The surface this binder covered was built around a protruding patch of valine, cysteine, proline and tyrosine, with a loop of accessible backbone beside it and a pair of arginines farther along. It belonged to our target, a glutaredoxin-like protein of the YruB family.

Here was the target's sequence: MTESSVQNQASEISTVKVYSTPVCPYCQMAKDFLKKNNIAYQEIDVSKNEQSFQEMVQRSGQMGVPVLDVKGTIVVGFNRRAIAQLLDIQLDL

And here was the starting design, a helical minibinder of 87 residues: SRVKKKLIEAVEKVLDRMYEKVVKKLKAQGEERLIKIAEIDKKQQLRKFKELVEEMKSDEVAERLVEYFEENDDDNIQDVIEEFARD

Every structure and every effect of a swap came from a model's prediction, and nothing was measured. Each mutant was made from the best binder so far, which I'll call the parent.

We began with M18F+D41E+F49L. The binder's Met18, in helix 1, lay against target Pro25 and Tyr26, while in helix 2 its Asp41 touched target Cys24 and its Phe49 touched Tyr26. The prediction: a far worse binder. No reliable placement emerged, so there were no contacts to explain it.

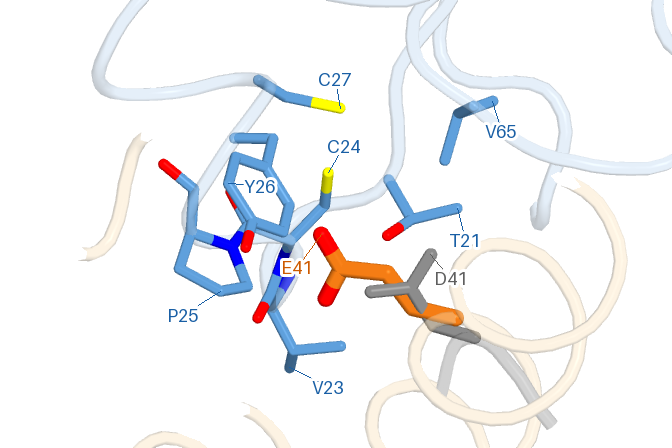
D41E laid onto the parent's pose, with the old side chain gray, the new one orange, and target residues including Cys24, Tyr26 and Val65 blue. Only one of the repeated predictions is pictured each time, with dashes for its possible hydrogen bonds; the description keeps to bonds found in a majority of the models.

M18Q+V22P changed two helix 1 residues resting on target Pro25, with Met18 also touching Tyr26. It seemed that this left predicted affinity lower. Gln18 hydrogen-bonded to target Tyr26, but the new proline only grazed Pro25, and several helix 2 contacts went. Proline lacks a backbone amide hydrogen, so it may have disturbed its helix.

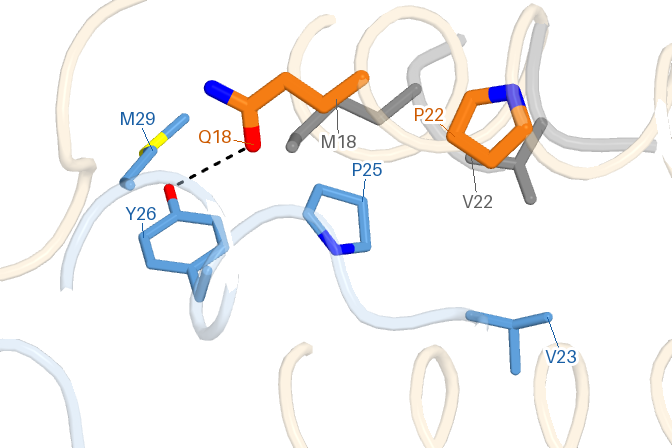
M18Q+V22P beside target Val23, Pro25, Tyr26 and Met29.

In L34M+Q44R+D75E, the old Leu34 had touched target Val23, Gln44 had touched target Gly64, and the backbone of loop residue Asp75 had bonded to target Tyr26. Versus the parent, the mutant was predicted to bind worse. Met34 added target Pro22, Arg44 bonded to the backbone of target Met63, and Glu75 kept the old bond. Binder Asp41 lost target Cys24, but the contacts offered no clear cause.

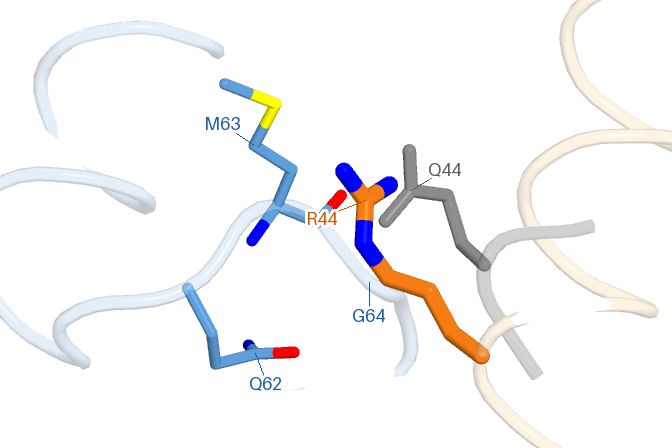
Q44R beside target Gln62, Met63 and Gly64.

K36L+D41S+Q44N lay entirely in helix 2, where Lys36 had no steady partner and Asp41 and Gln44 touched target Cys24 and Gly64, respectively. These swaps enhanced predicted affinity, and the mutant became the parent. In a shifted pose, Leu36 met target Met63, Ser41 hydrogen-bonded to the backbone of target Val65, and Asn44 bonded to target Gln62 while touching Val76. Target Val23 traded its helix 2 contacts for more with helix 1. Perhaps shorter polar side chains and a new hydrophobic contact together seated helix 2 along the target's loop.

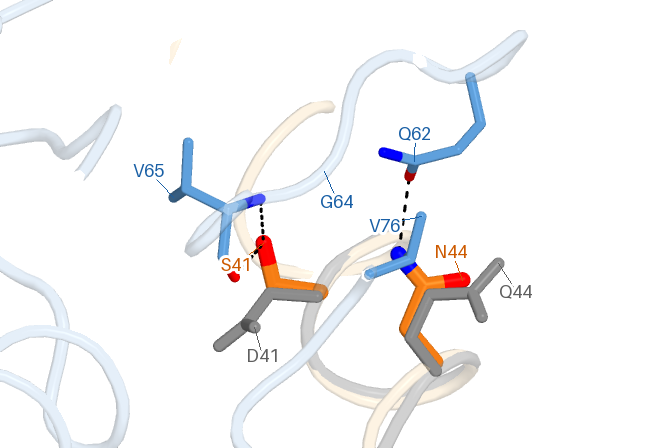
D41S+Q44N near target Gln62, Gly64, Val65 and Val76, with the old binder laid onto the new pose.

K13R+L52E replaced Lys13 in helix 1, which had no lasting contact, and Leu52 in helix 2, which brushed target Arg81. What this did, basically, was reduce predicted binding. Neither new residue gained a partner, and the binder lost contacts including Phe49 with target Tyr26 and Glu55's salt bridge to target Arg81, suggesting an indirect effect.

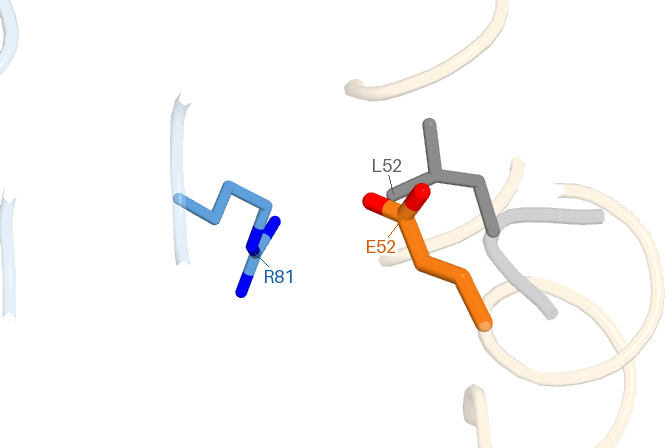
L52E beside target Arg81.

Next came L34W+E82R. In this parent, Leu34 sat against target Thr21 and Ser47, and Glu82, in helix 4, formed a salt bridge with target Arg80. The mutant's computed affinity decreased sharply. The pose moved, and neither new residue held a contact. Tryptophan may have been too bulky, and an arginine facing an arginine would be expected to repel.

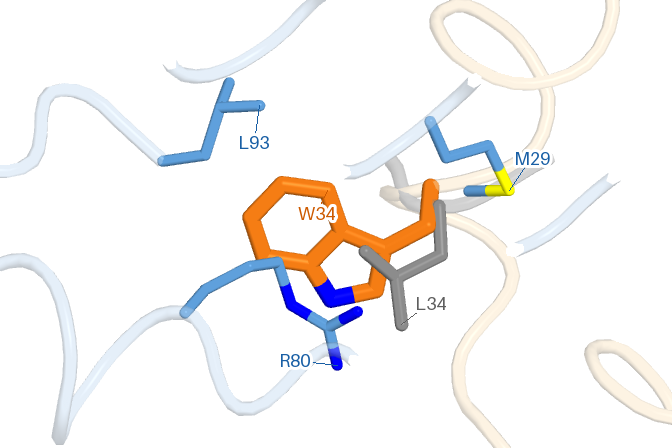
L34W with target Met29, Arg80 and Leu93, the old binder laid onto the new pose.

K48V+L52E changed two helix 2 residues at the margin: Lys48 skimmed target Val76 and Asn79, and Leu52 skimmed target Arg81. The prediction: a better binder, and so our new parent. Val48 settled against target Asn79, while Glu52 still hardly reached Arg81. A compact valine may have fitted better than a flexible lysine, though neither swap was tested alone.

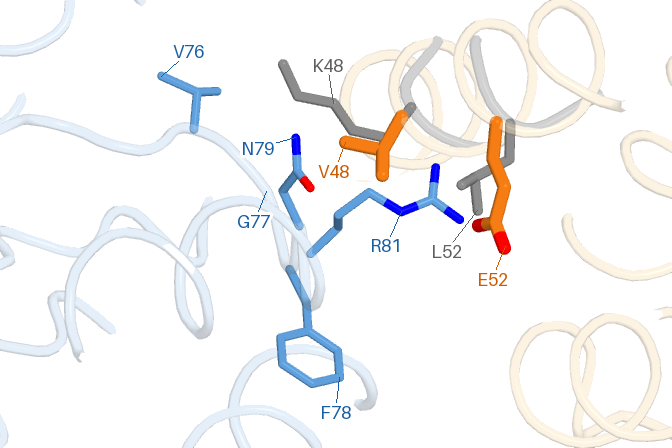
K48V+L52E near target Val76, Asn79 and Arg81.

In Y19F+R33L+I81L, Tyr19 of helix 1 had touched target Tyr26, Arg33 of helix 2 had paired with target Glu50 and leaned on Phe53, and Ile81 had no steady partner. These swaps appeared to leave modelled affinity lower. Phe19 kept its contact, but Leu33 only grazed target Met63, and binder Glu82 lost target Arg80. Those two broken salt bridges plausibly outweighed one gained elsewhere.

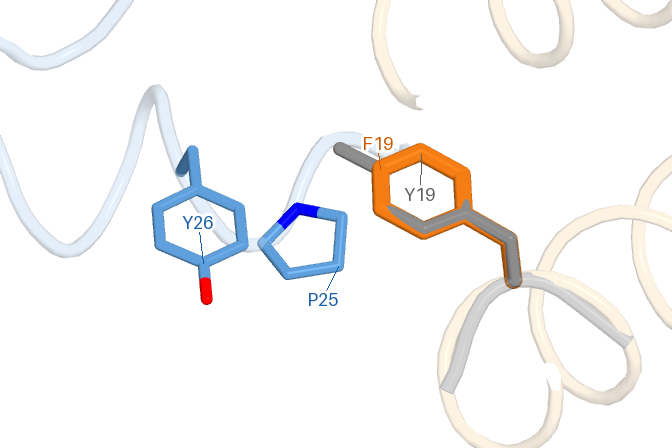
Y19F beside target Pro25 and Tyr26.

M18W+Y19S+L34M replaced two residues lying on target Tyr26, plus the leucine on target Thr21 and Ser47. Compared with the parent, it was expected to bind worse. Trp18 added target Met29 and Met34 kept the leucine's partners, but Ser19 and binder Phe49 both came off Tyr26. Extra bulk apparently could not make up for uncovering that ring.

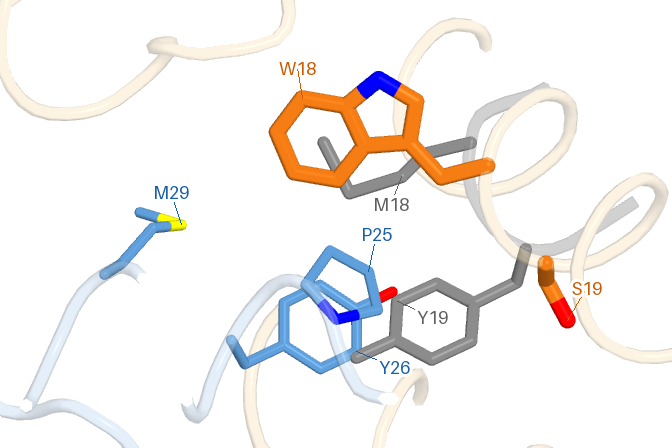
M18W+Y19S beside target Pro25, Tyr26 and Met29.

S41D+N44G+E52L revisited helix 2, where Ser41 bonded to target Val65, Asn44 bonded to target Gln62, and Glu52 brushed target Arg81. The swaps were about neutral for predicted affinity, so the parent stayed. Asp41 kept the backbone bond and nestled against target Gly64 and Val65, while Gly44 held nothing. Either the asparagine's contacts were dispensable, or the other swaps compensated.

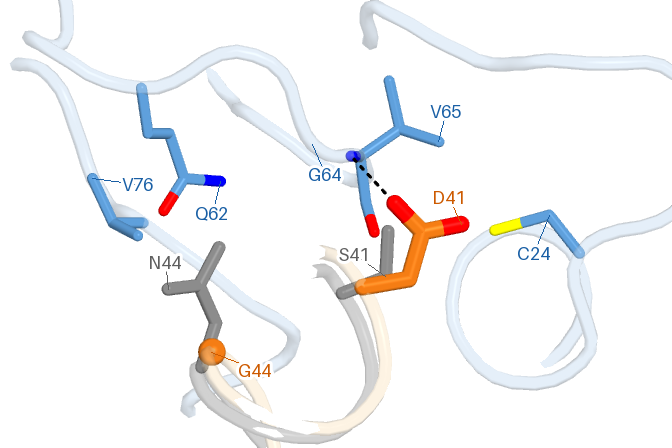
S41D+N44G near target Gln62, Gly64, Val65 and Val76.

L15Y+N44Q+F49Y enlarged Leu15 and Phe49, both on target Tyr26, and Asn44, on target Gln62 and Val76. What that did, in the model, was cut binding drastically. Tyr15 stayed on the target's tyrosine, but Tyr49 left it, Gln44 lost the hydrogen bond, and the binder's Glu55 and Glu82 lost their salt bridges. The larger side chains may have crowded a close fit.

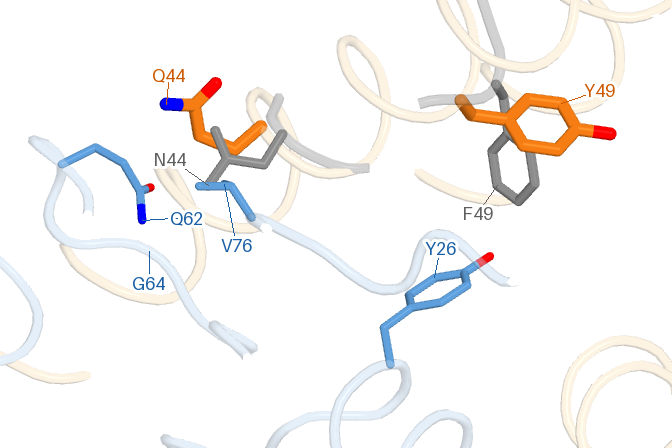
N44Q+F49Y near target Tyr26, Gln62, Gly64 and Val76.

With V22M+K25M+S41F, the old Val22 had covered target Val23 and Pro25, Lys25 had touched that same valine, and Ser41 had bonded to target Val65. Predicted affinity fell steeply. The model could not settle on a pose, so I can only guess that phenylalanine, large and unable to make serine's hydrogen bond, fitted poorly against the target's backbone.

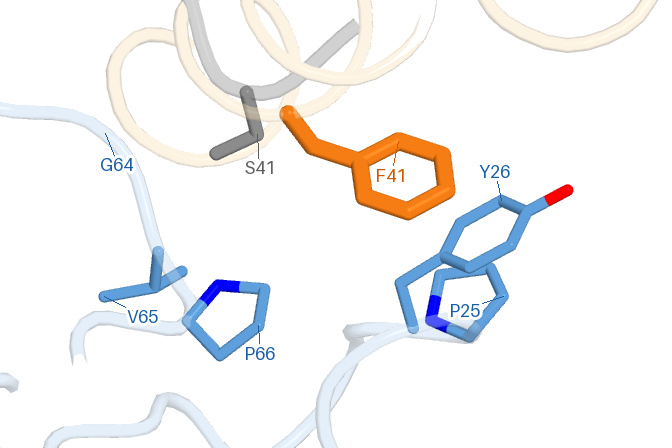
S41F laid onto the parent's pose, near target Tyr26, Gly64, Val65 and Pro66.

Q45V+F49Y changed two helix 2 residues touching target Tyr26, and Gln45 also lay against target Phe78 and bonded to its backbone. The computed result: a worse binder. Val45 kept only Tyr26, and Tyr49 moved to target Met29. Valine has neither glutamine's reach nor its amide, which probably contributed.

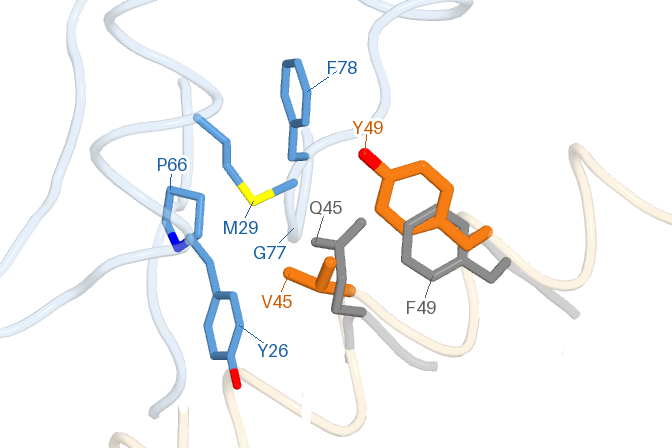
Q45V+F49Y near target Tyr26, Met29 and Phe78.

In Y19F+V66A, Tyr19 had rested on target Tyr26, while Val66, in helix 3, had no steady contact. The pair seemed to leave predicted affinity lower. Phe19 held on and Ala66 found no partner, but binder Glu82 lost target Arg80, as in the earlier Y19F mutant. The missing hydroxyl or looser packing within the binder might have been responsible; the contacts did not say which.

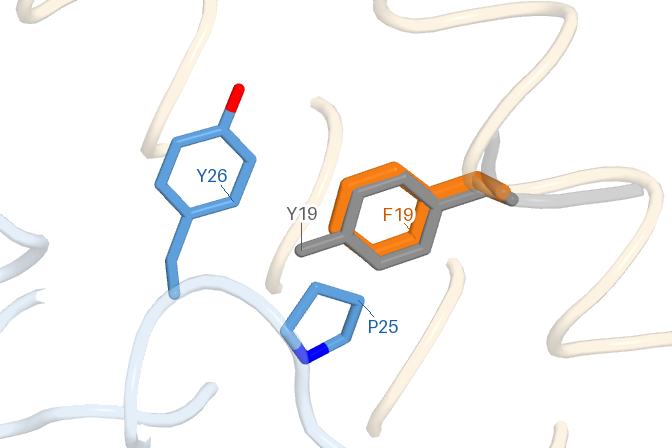
Y19F with target Pro25 and Tyr26.

K25Y+L34E+D79H spanned three helices: Lys25 touched target Val23, Leu34 touched target Thr21 and Ser47, and Asp79 just reached target Arg80. Against the parent, it was modelled to bind far worse. The pose shifted, none of the new residues held a contact, and the binder's Leu15 and Met18 left target Tyr26. Putting a charge where leucine had packed may have helped unseat it.

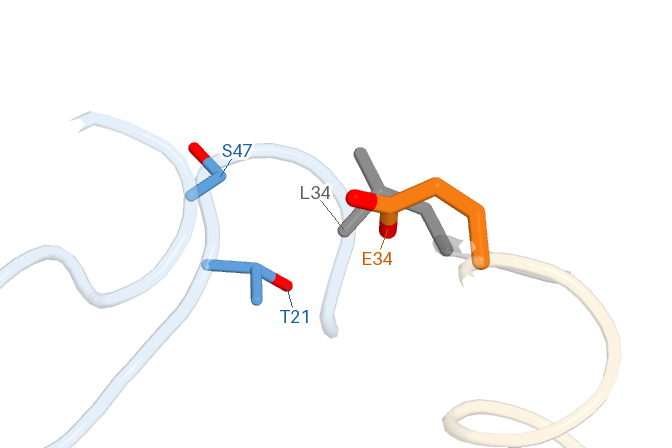
L34E beside target Thr21 and Ser47.

K25L+I37F replaced the lysine on target Val23 and a helix 2 isoleucine on target Phe53. The swaps greatly reduced predicted affinity. Phe37 still met Phe53, but Leu25 lost its partner, and binder Leu34 slipped off target Ser47. Lysine's long hydrocarbon stem may have supplied useful reach, and the new ring may have displaced its neighbours.

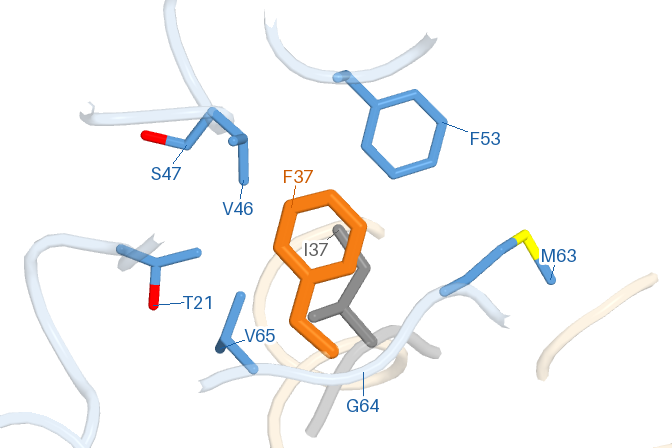
I37F near target Thr21, Ser47, Phe53 and Met63.

Y19H+S41E changed the tyrosine lying on target Tyr26 and the serine bonded to target Val65. The mutant's expected affinity decreased. In a shifted pose, His19 had no steady contact, Glu41 bonded to the backbone of target Tyr26 instead, and binder Arg33 lost target Glu50 and Phe53. The longer glutamate may have pulled helix 2 out of position.

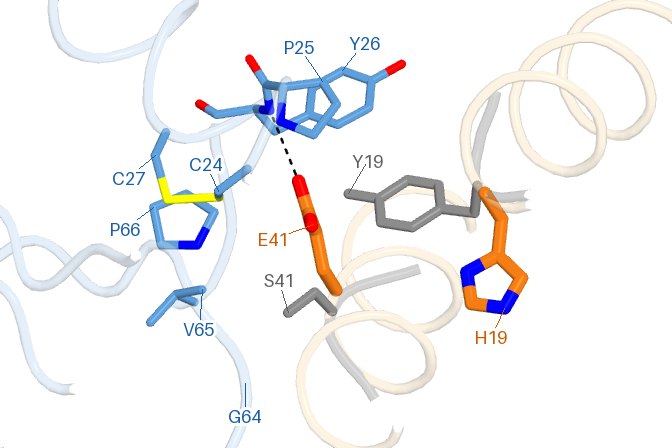
Y19H+S41E near target Cys24, Tyr26 and Val65.

So the best design overall carried K36L+D41S+Q44N together with K48V+L52E. It had a confidently modelled interface and was predicted to bind far better than the start.

This was its sequence: SRVKKKLIEAVEKVLDRMYEKVVKKLKAQGEERLILIAEISKKNQLRVFKEEVEEMKSDEVAERLVEYFEENDDDNIQDVIEEFARD

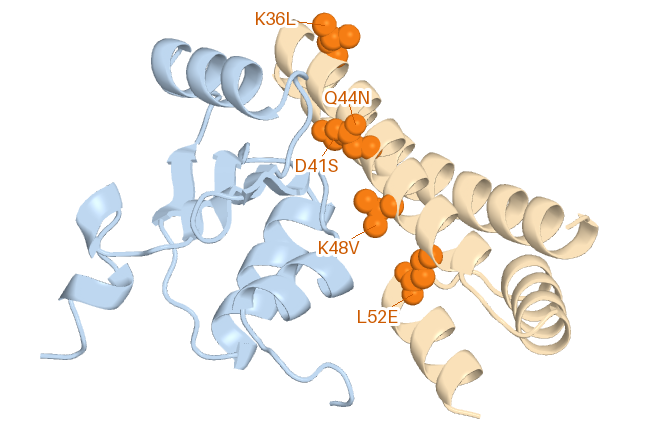
The whole final complex, with the target pale blue, the binder pale orange, and side chains that differ from the start as orange spheres.

What, then, did this target want? Swaps always came in groups, so the lessons for single positions are inferences. The predictions favored a largely hydrophobic cradle around target Val23, Pro25 and Tyr26, made from the binder's Leu15, Met18, Tyr19, Val22, Leu26, Phe49 and the stem of Lys25. Along helix 2, they favored a short polar residue at 41 to bond with the backbone of target Val65, glutamine at 45 to reach the backbone of target Phe78, and something no larger than asparagine at 44. Aliphatic side chains at binder positions 34, 36, 37, 40 and 48 completed the packing. Around the edges, the binder's Arg33, Glu55 and Glu82 met opposite charges on target Glu50, Arg81 and Arg80, respectively.

The predictions went against mutants with long or bulky residues at binder positions 41 and 44, a proline within helix 1, or replacements in the cradle or at Leu34, and against those that removed Arg33 or reversed the charge of Glu82. What they favored was a close fit of modest side chains along the target's backbone, with its tyrosine well covered and its charges matched.